The starting design is an antibody Fv that sits against a largely helical face of the bacterial toxin RelG. Every structure and outcome described here is computed, and none comes from a binding measurement.

Target sequence: MNYQVIFTQAAMRELRKLDRYVASMITSWIRKNLEGCSNPRQHGKSLTAAHSGKWSYRIGCYRLLADIQDDKILILILNVGDRKEIYKKTSTVNETF

Starting design: VH: QVQLVQSGAEVKKPGASVKVSCKGSGYNFKYSFMHWVRQAPGQRLEWIGEIDVDIGLTRYNQKFKGRVTLTVDISASTAYMELSSLRSEDTAVYYCARFLMDKFAYDIWGQGTLVTVSS VL: DVVMTQSPLSLPVTPGEPASISCRSSQSLQYAPGVYLLNWYLQKPGQSPQLLIYGASNRFSGVPDRFSGSGSGTDFTLKISRVEAEDVGVYYCMQATYIPDTFGQGTKVEIK

Residues are numbered sequentially along each chain, without an antibody numbering scheme. The heavy chain's second binding loop, CDR-H2, lays hydrophobic side chains on target Phe7, Met12 and Leu15 and forms salt bridges with target Arg31. Heavy-chain Glu50 and light-chain Asp101 both pair with target Arg20, while residues from both chains surround target Tyr21. This design is the first lead, and each candidate is built on and compared with the current lead.

## Candidate 1

Heavy-chain p.Ile55Tyr + p.Leu57Thr changes two CDR-H2 residues: Ile55 touches target Phe7, Met12 and Thr27, and Leu57 touches target Met12, Leu15 and Arg16. The pair is predicted to destabilize the complex greatly, and no reliable pose emerges. Tyrosine may crowd this patch and threonine may underfill it, but their effects cannot be separated.

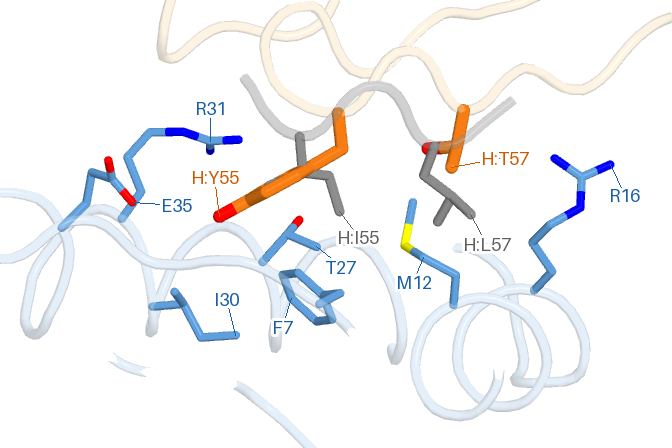
Heavy-chain p.Ile55Tyr + p.Leu57Thr near target Phe7, Met12, Arg16 and Thr27, with old side chains gray, new ones orange and target residues blue. Here and below, any dashes link polar atoms that lie close in one sampled model; the text goes by what most predictions agree on, which may be fewer bonds.

## Candidate 2

The edits are heavy-chain p.Arg59Glu + light-chain p.Ala96Asp. Arg59 hydrogen-bonds to the backbone of target Leu15, Arg16 and Leu18, and the Ala96 backbone bonds to target Arg20 and Tyr21. Severe destabilization is predicted, with the antibody's placement left uncertain. Glutamate cannot donate arginine's hydrogen bonds, a plausible cause, though the new aspartate may also contribute.

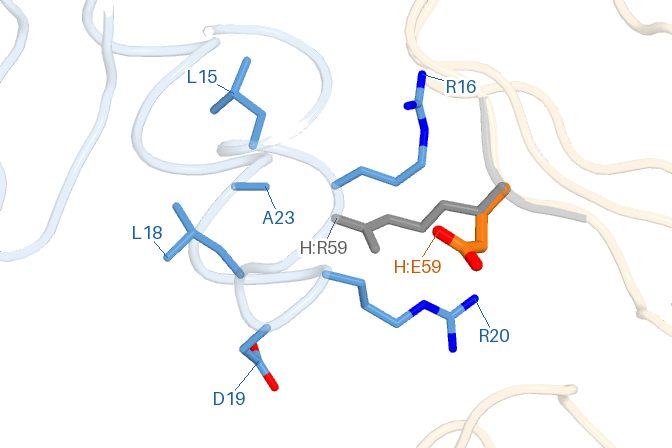
Heavy-chain p.Arg59Glu, overlaid on the lead's pose, with target Leu15, Arg16, Leu18 and Arg20.

## Candidate 3

Heavy-chain p.Asp54Glu lengthens an acid that forms a salt bridge with target Arg31. It is predicted to stabilize the complex, and this candidate becomes the current lead. Glu54 keeps the bridge and also lies against Arg31, probably thanks to its extra methylene. The gain comes despite lost contacts of heavy-chain Lys30, Phe33 and Asp52 with target Glu35, Ser24 and Thr27, respectively.

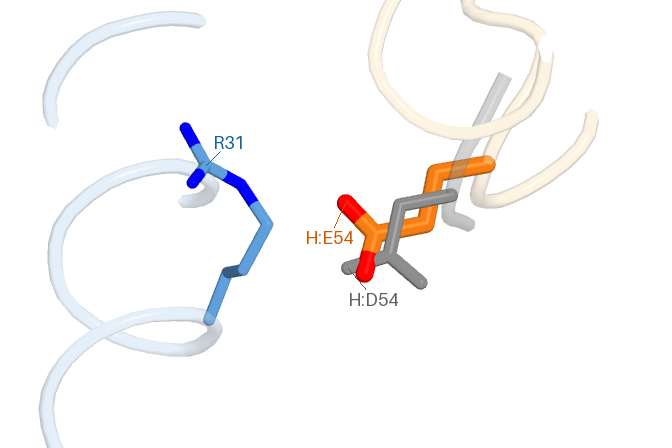
Heavy-chain p.Asp54Glu beside target Arg31.

## Candidate 4

Heavy-chain p.Tyr31Asn replaces a CDR-H1 ring that rests on target Arg31. The prediction is a less stable complex, so tyrosine stays. Asparagine still touches Arg31, and heavy-chain Phe33 and Asp52 even gain contacts, so the contacts alone do not explain the loss.

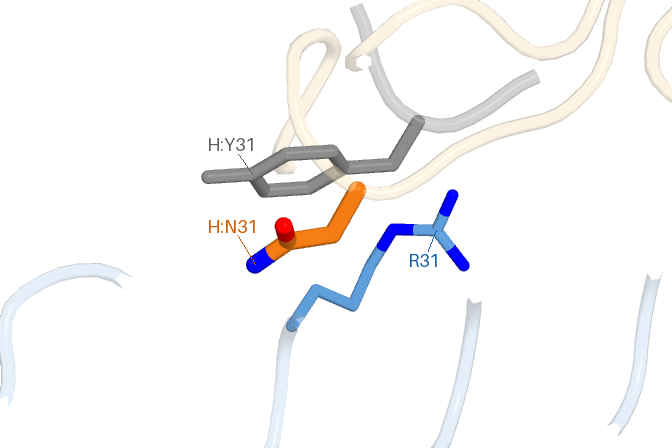
Heavy-chain p.Tyr31Asn beside target Arg31.

## Candidate 5

Light-chain p.Tyr31Thr shortens a CDR-L1 residue that hydrogen-bonds to target Asp19 and lies against both Asp19 and Tyr21. This is predicted to destabilize the complex strongly. No dependable pose remains to inspect, but threonine is probably too short to supply either the bond or the ring's packing.

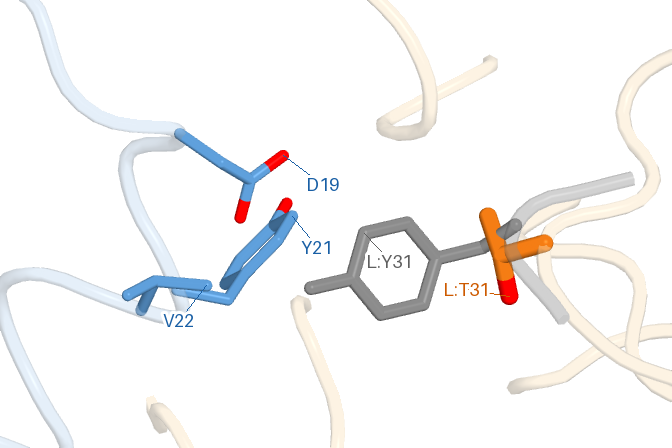
Light-chain p.Tyr31Thr, overlaid on the lead's pose, with target Asp19, Tyr21 and Val22.

## Candidate 6

In heavy-chain p.Asp52Leu + p.Phe104Lys, the outgoing aspartate only grazes target Thr27, and the CDR-H3 phenylalanine contacts target Tyr21. Together the edits are predicted to stabilize the complex, and both are carried forward. Leu52 settles against Thr27, Lys104 maintains contact with Tyr21, and heavy-chain Arg59 picks up a bond to the target Arg16 backbone, as seen in the starting design. Better packing by leucine is a reasonable guess, but neither edit is tested alone.

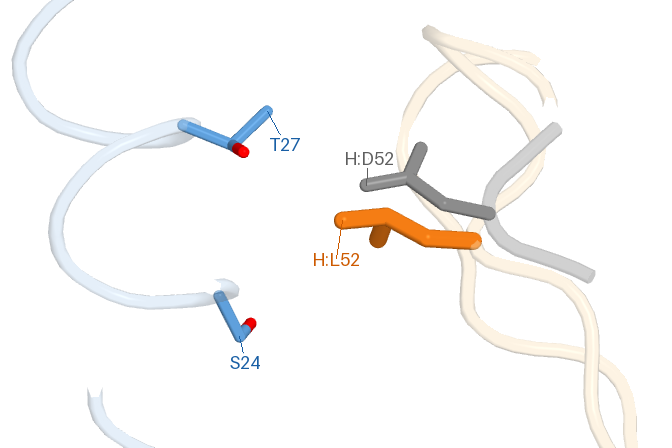
Heavy-chain p.Asp52Leu near target Ser24 and Thr27.

## Candidate 7

Heavy-chain p.Leu52Lys + p.Phe99Asn alters the leucine on target Thr27 and a CDR-H3 ring on target Tyr21. Destabilization is predicted, and the lead stands. Lys52 brings positive charge close to target Arg31, and Asn99 makes no consistent contact, although heavy-chain Phe33 again reaches target Ser24. Repulsion, lost aromatic packing or both could be responsible.

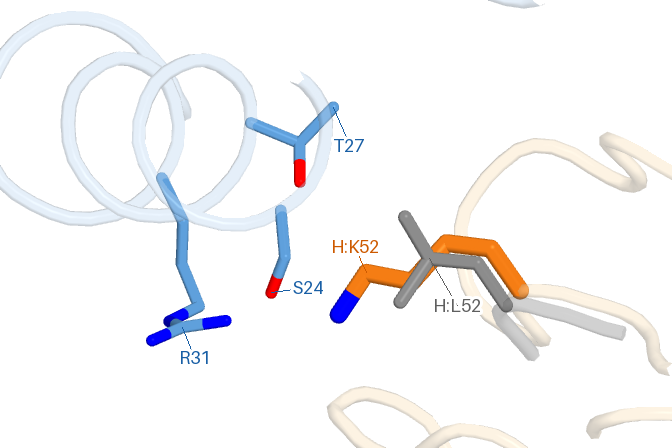
Heavy-chain p.Leu52Lys near target Ser24, Thr27 and Arg31.

## Candidate 8

Heavy-chain p.Arg59Glu now appears alone, removing the arginine that bonds to the target backbone and leans on target Arg16 and Arg20. It is predicted to destabilize the complex severely, leaving no trustworthy pose. This edit therefore does great harm even without its partner from candidate 2, probably because backbone carbonyls need a donor and are offered a negatively charged acceptor.

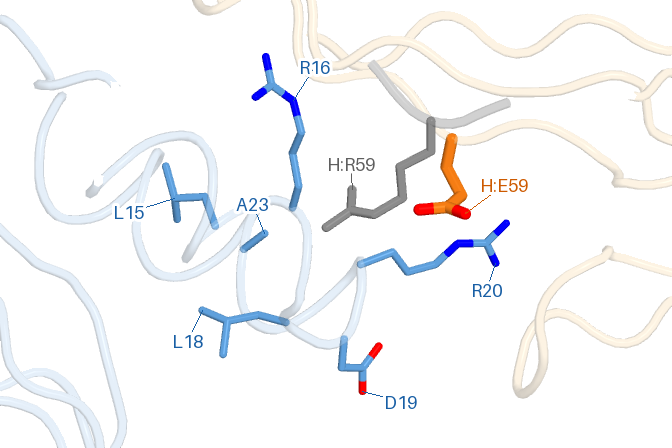
Heavy-chain p.Arg59Glu with target Leu15, Arg16, Leu18 and Arg20.

## Candidate 9

Heavy-chain p.Tyr31Phe removes the hydroxyl from the ring on target Arg31. Predicted stability is essentially unchanged, and the edit is not kept. Phenylalanine makes the same contact, suggesting that the hydroxyl contributes little.

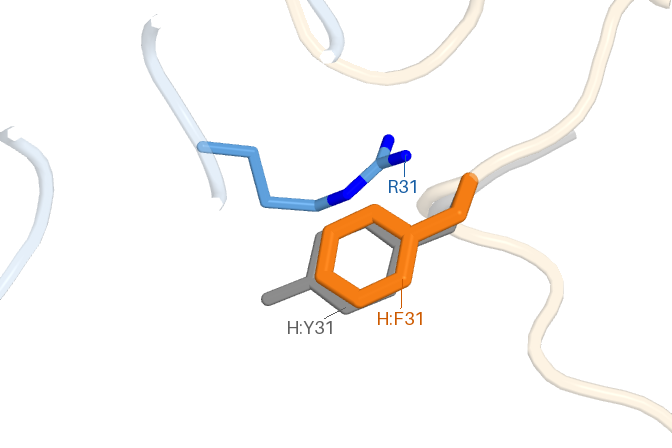
Heavy-chain p.Tyr31Phe beside target Arg31.

## Candidate 10

Heavy-chain p.Glu54Asp + p.Arg59Trp shortens the acid paired with target Arg31 and replaces the arginine bonded to the target backbone. The combination is predicted to destabilize the complex and is set aside. Asp54 retains the salt bridge but loses the packing. Trp59 rests on target Arg20 and Ala23 and bonds to the Arg16 backbone, but no longer to Leu15 or Leu18. Both edits may cost something, since one reverses an earlier gain and the other only partly replaces arginine's bonding.

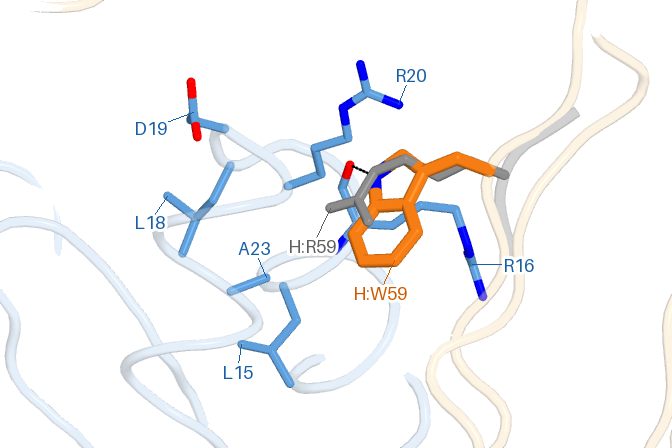
Heavy-chain p.Arg59Trp with target Leu15, Arg16, Leu18, Arg20 and Ala23.

## Candidate 11

Light-chain p.Ile99Thr puts a polar side chain where a CDR-L3 isoleucine touches target Arg20. The complex is predicted to be about as stable as before, so isoleucine remains. Threonine hydrogen-bonds to Arg20 and heavy-chain Glu50 gains packing there, while the light-chain Ala96 backbone loses its bond to that arginine. These changes may roughly cancel.

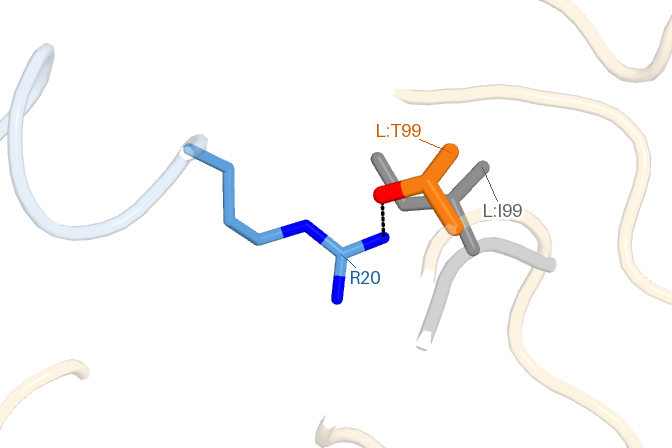
Light-chain p.Ile99Thr beside target Arg20.

## Candidate 12

Heavy-chain p.Glu50Arg reverses the charge of a salt-bridge partner of target Arg20. A large destabilization is predicted, and the antibody cannot be placed with confidence. The likely reason is that an attractive pair becomes two neighboring positive charges.

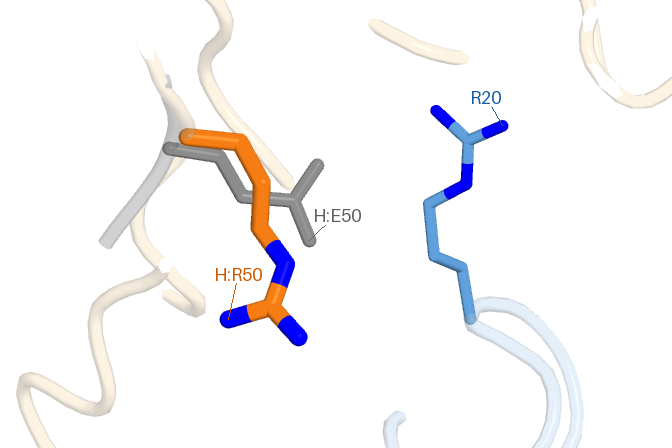
Heavy-chain p.Glu50Arg beside target Arg20.

## Candidate 13

Heavy-chain p.Leu57Trp enlarges the residue nestled against target Met12, Leu15 and Arg16. It is predicted to destabilize the complex greatly. Tryptophan instead touches target Leu15 and Thr27, while heavy-chain Tyr31, Leu52 and Ile55 lose contact with target Arg31, Thr27 and Phe7, respectively. The bulky ring seems to push its neighbors off the surface.

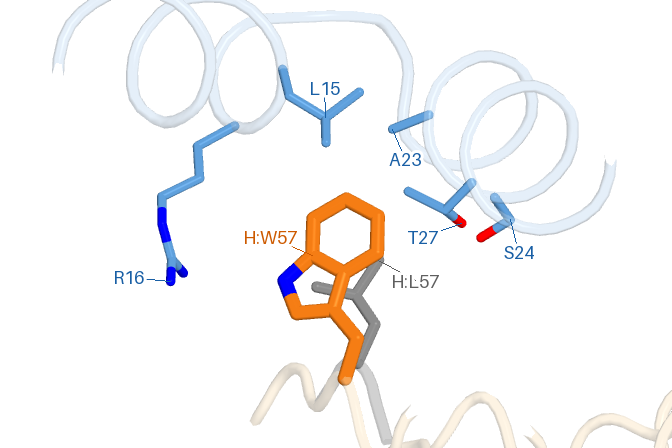
Heavy-chain p.Leu57Trp, with the lead overlaid on the new pose, near target Leu15, Arg16 and Thr27.

## Candidate 14

Heavy-chain p.Tyr31Pro exchanges the aromatic ring on target Arg31 for a small aliphatic one. The predicted effect is neutral, and the lead keeps tyrosine. Proline also contacts Arg31. With tyrosine, phenylalanine and proline comparable and asparagine poorer, nonpolar surface may matter more here than aromaticity.

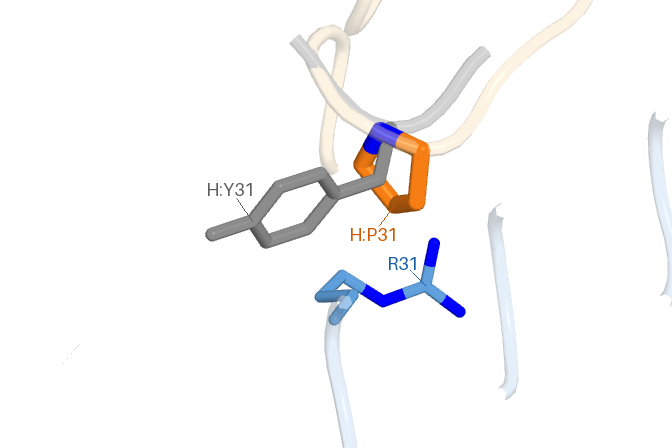
Heavy-chain p.Tyr31Pro beside target Arg31.

## Candidate 15

Heavy-chain p.Arg59Glu + light-chain p.Tyr31Gln replaces both the arginine bonded to the target backbone and the tyrosine on target Asp19 and Tyr21. The edits are predicted to destabilize the complex sharply, with no reliable pose. Because p.Arg59Glu does this alone, little can be learned about the glutamine.

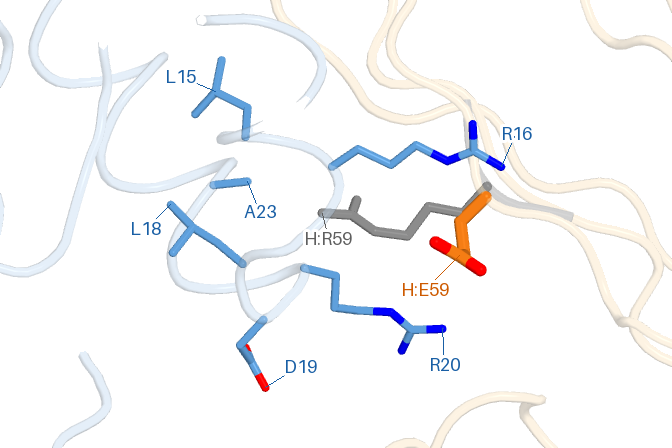
Heavy-chain p.Arg59Glu near target Leu15, Arg16, Leu18 and Asp19.

## Candidate 16

Heavy-chain p.Phe33His changes a CDR-H1 ring that has no consistent target contact in the current lead. It is predicted to stabilize the complex and is carried forward. Histidine hydrogen-bonds to target Ser24, suggesting that a ring with polar nitrogens suits this serine better than a purely hydrocarbon one.

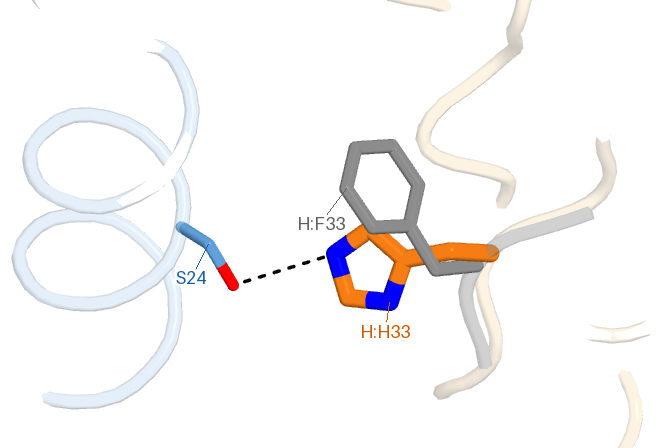
Heavy-chain p.Phe33His beside target Ser24.

## Candidate 17

Heavy-chain p.Leu100Asp adds a charge at a CDR-H3 position lacking any lasting contact with the target. No appreciable change in stability is predicted, so leucine stays. Aspartate does not engage the target either, which probably explains the tolerance. Elsewhere, heavy-chain His33 gains packing against target Ser24, and light-chain Ala96 loses its bond to target Arg20.

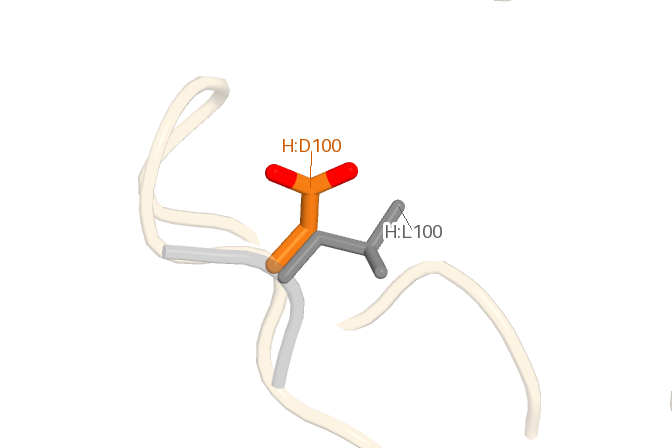
Heavy-chain p.Leu100Asp, with no target residue near enough to draw.

## The final design

The best design overall is candidate 16, carrying heavy-chain p.Phe33His + p.Asp52Leu + p.Asp54Glu + p.Phe104Lys and an unchanged light chain. These edits are predicted to stabilize the complex greatly relative to the start, and the interface is modelled with confidence.

Final sequence: VH: QVQLVQSGAEVKKPGASVKVSCKGSGYNFKYSHMHWVRQAPGQRLEWIGEILVEIGLTRYNQKFKGRVTLTVDISASTAYMELSSLRSEDTAVYYCARFLMDKKAYDIWGQGTLVTVSS VL: DVVMTQSPLSLPVTPGEPASISCRSSQSLQYAPGVYLLNWYLQKPGQSPQLLIYGASNRFSGVPDRFSGSGSGTDFTLKISRVEAEDVGVYYCMQATYIPDTFGQGTKVEIK

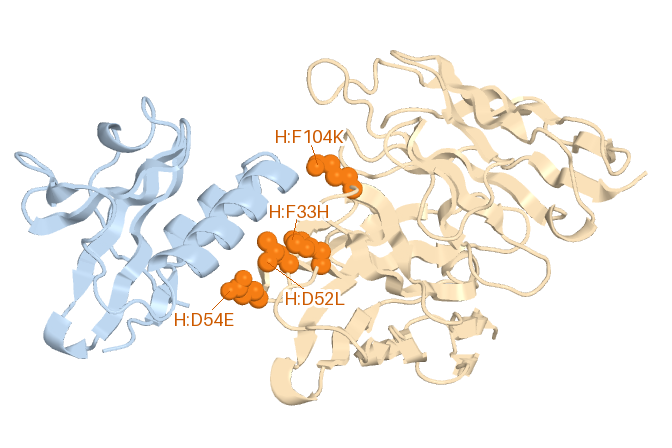
The final complex, with the target pale blue, the antibody pale orange and side chains that differ from the start as orange spheres.

## What RelG wants from a binder

The predictions favor acids opposite the target's Arg20 and Arg31. Heavy-chain Glu50 and light-chain Asp101 pair with the first, and at heavy-chain position 54 glutamate serves the second better than aspartate does. They also favor arginine at heavy-chain position 59, donating hydrogen bonds to the backbone of target Leu15, Arg16 and Leu18, and tyrosine at light-chain position 31, spanning target Asp19 and Tyr21.

Over target Phe7, Met12, Leu15 and Thr27, the favored designs place medium-sized aliphatic residues at heavy-chain positions 52, 55 and 57, although the evidence for 52 and 55 comes from paired edits. They also offer heavy-chain His33 to target Ser24 and keep target Tyr21 surrounded by CDR-H3 and the light chain. There is more freedom at heavy-chain position 31, among largely nonpolar rings, and at heavy-chain 100 and light-chain 99.

The predictions argue most strongly against reversing the charge at heavy-chain 50 or 59, putting a bulky ring at heavy-chain 57, or shrinking light-chain Tyr31. More tentatively, they disfavor a positive charge beside target Arg31.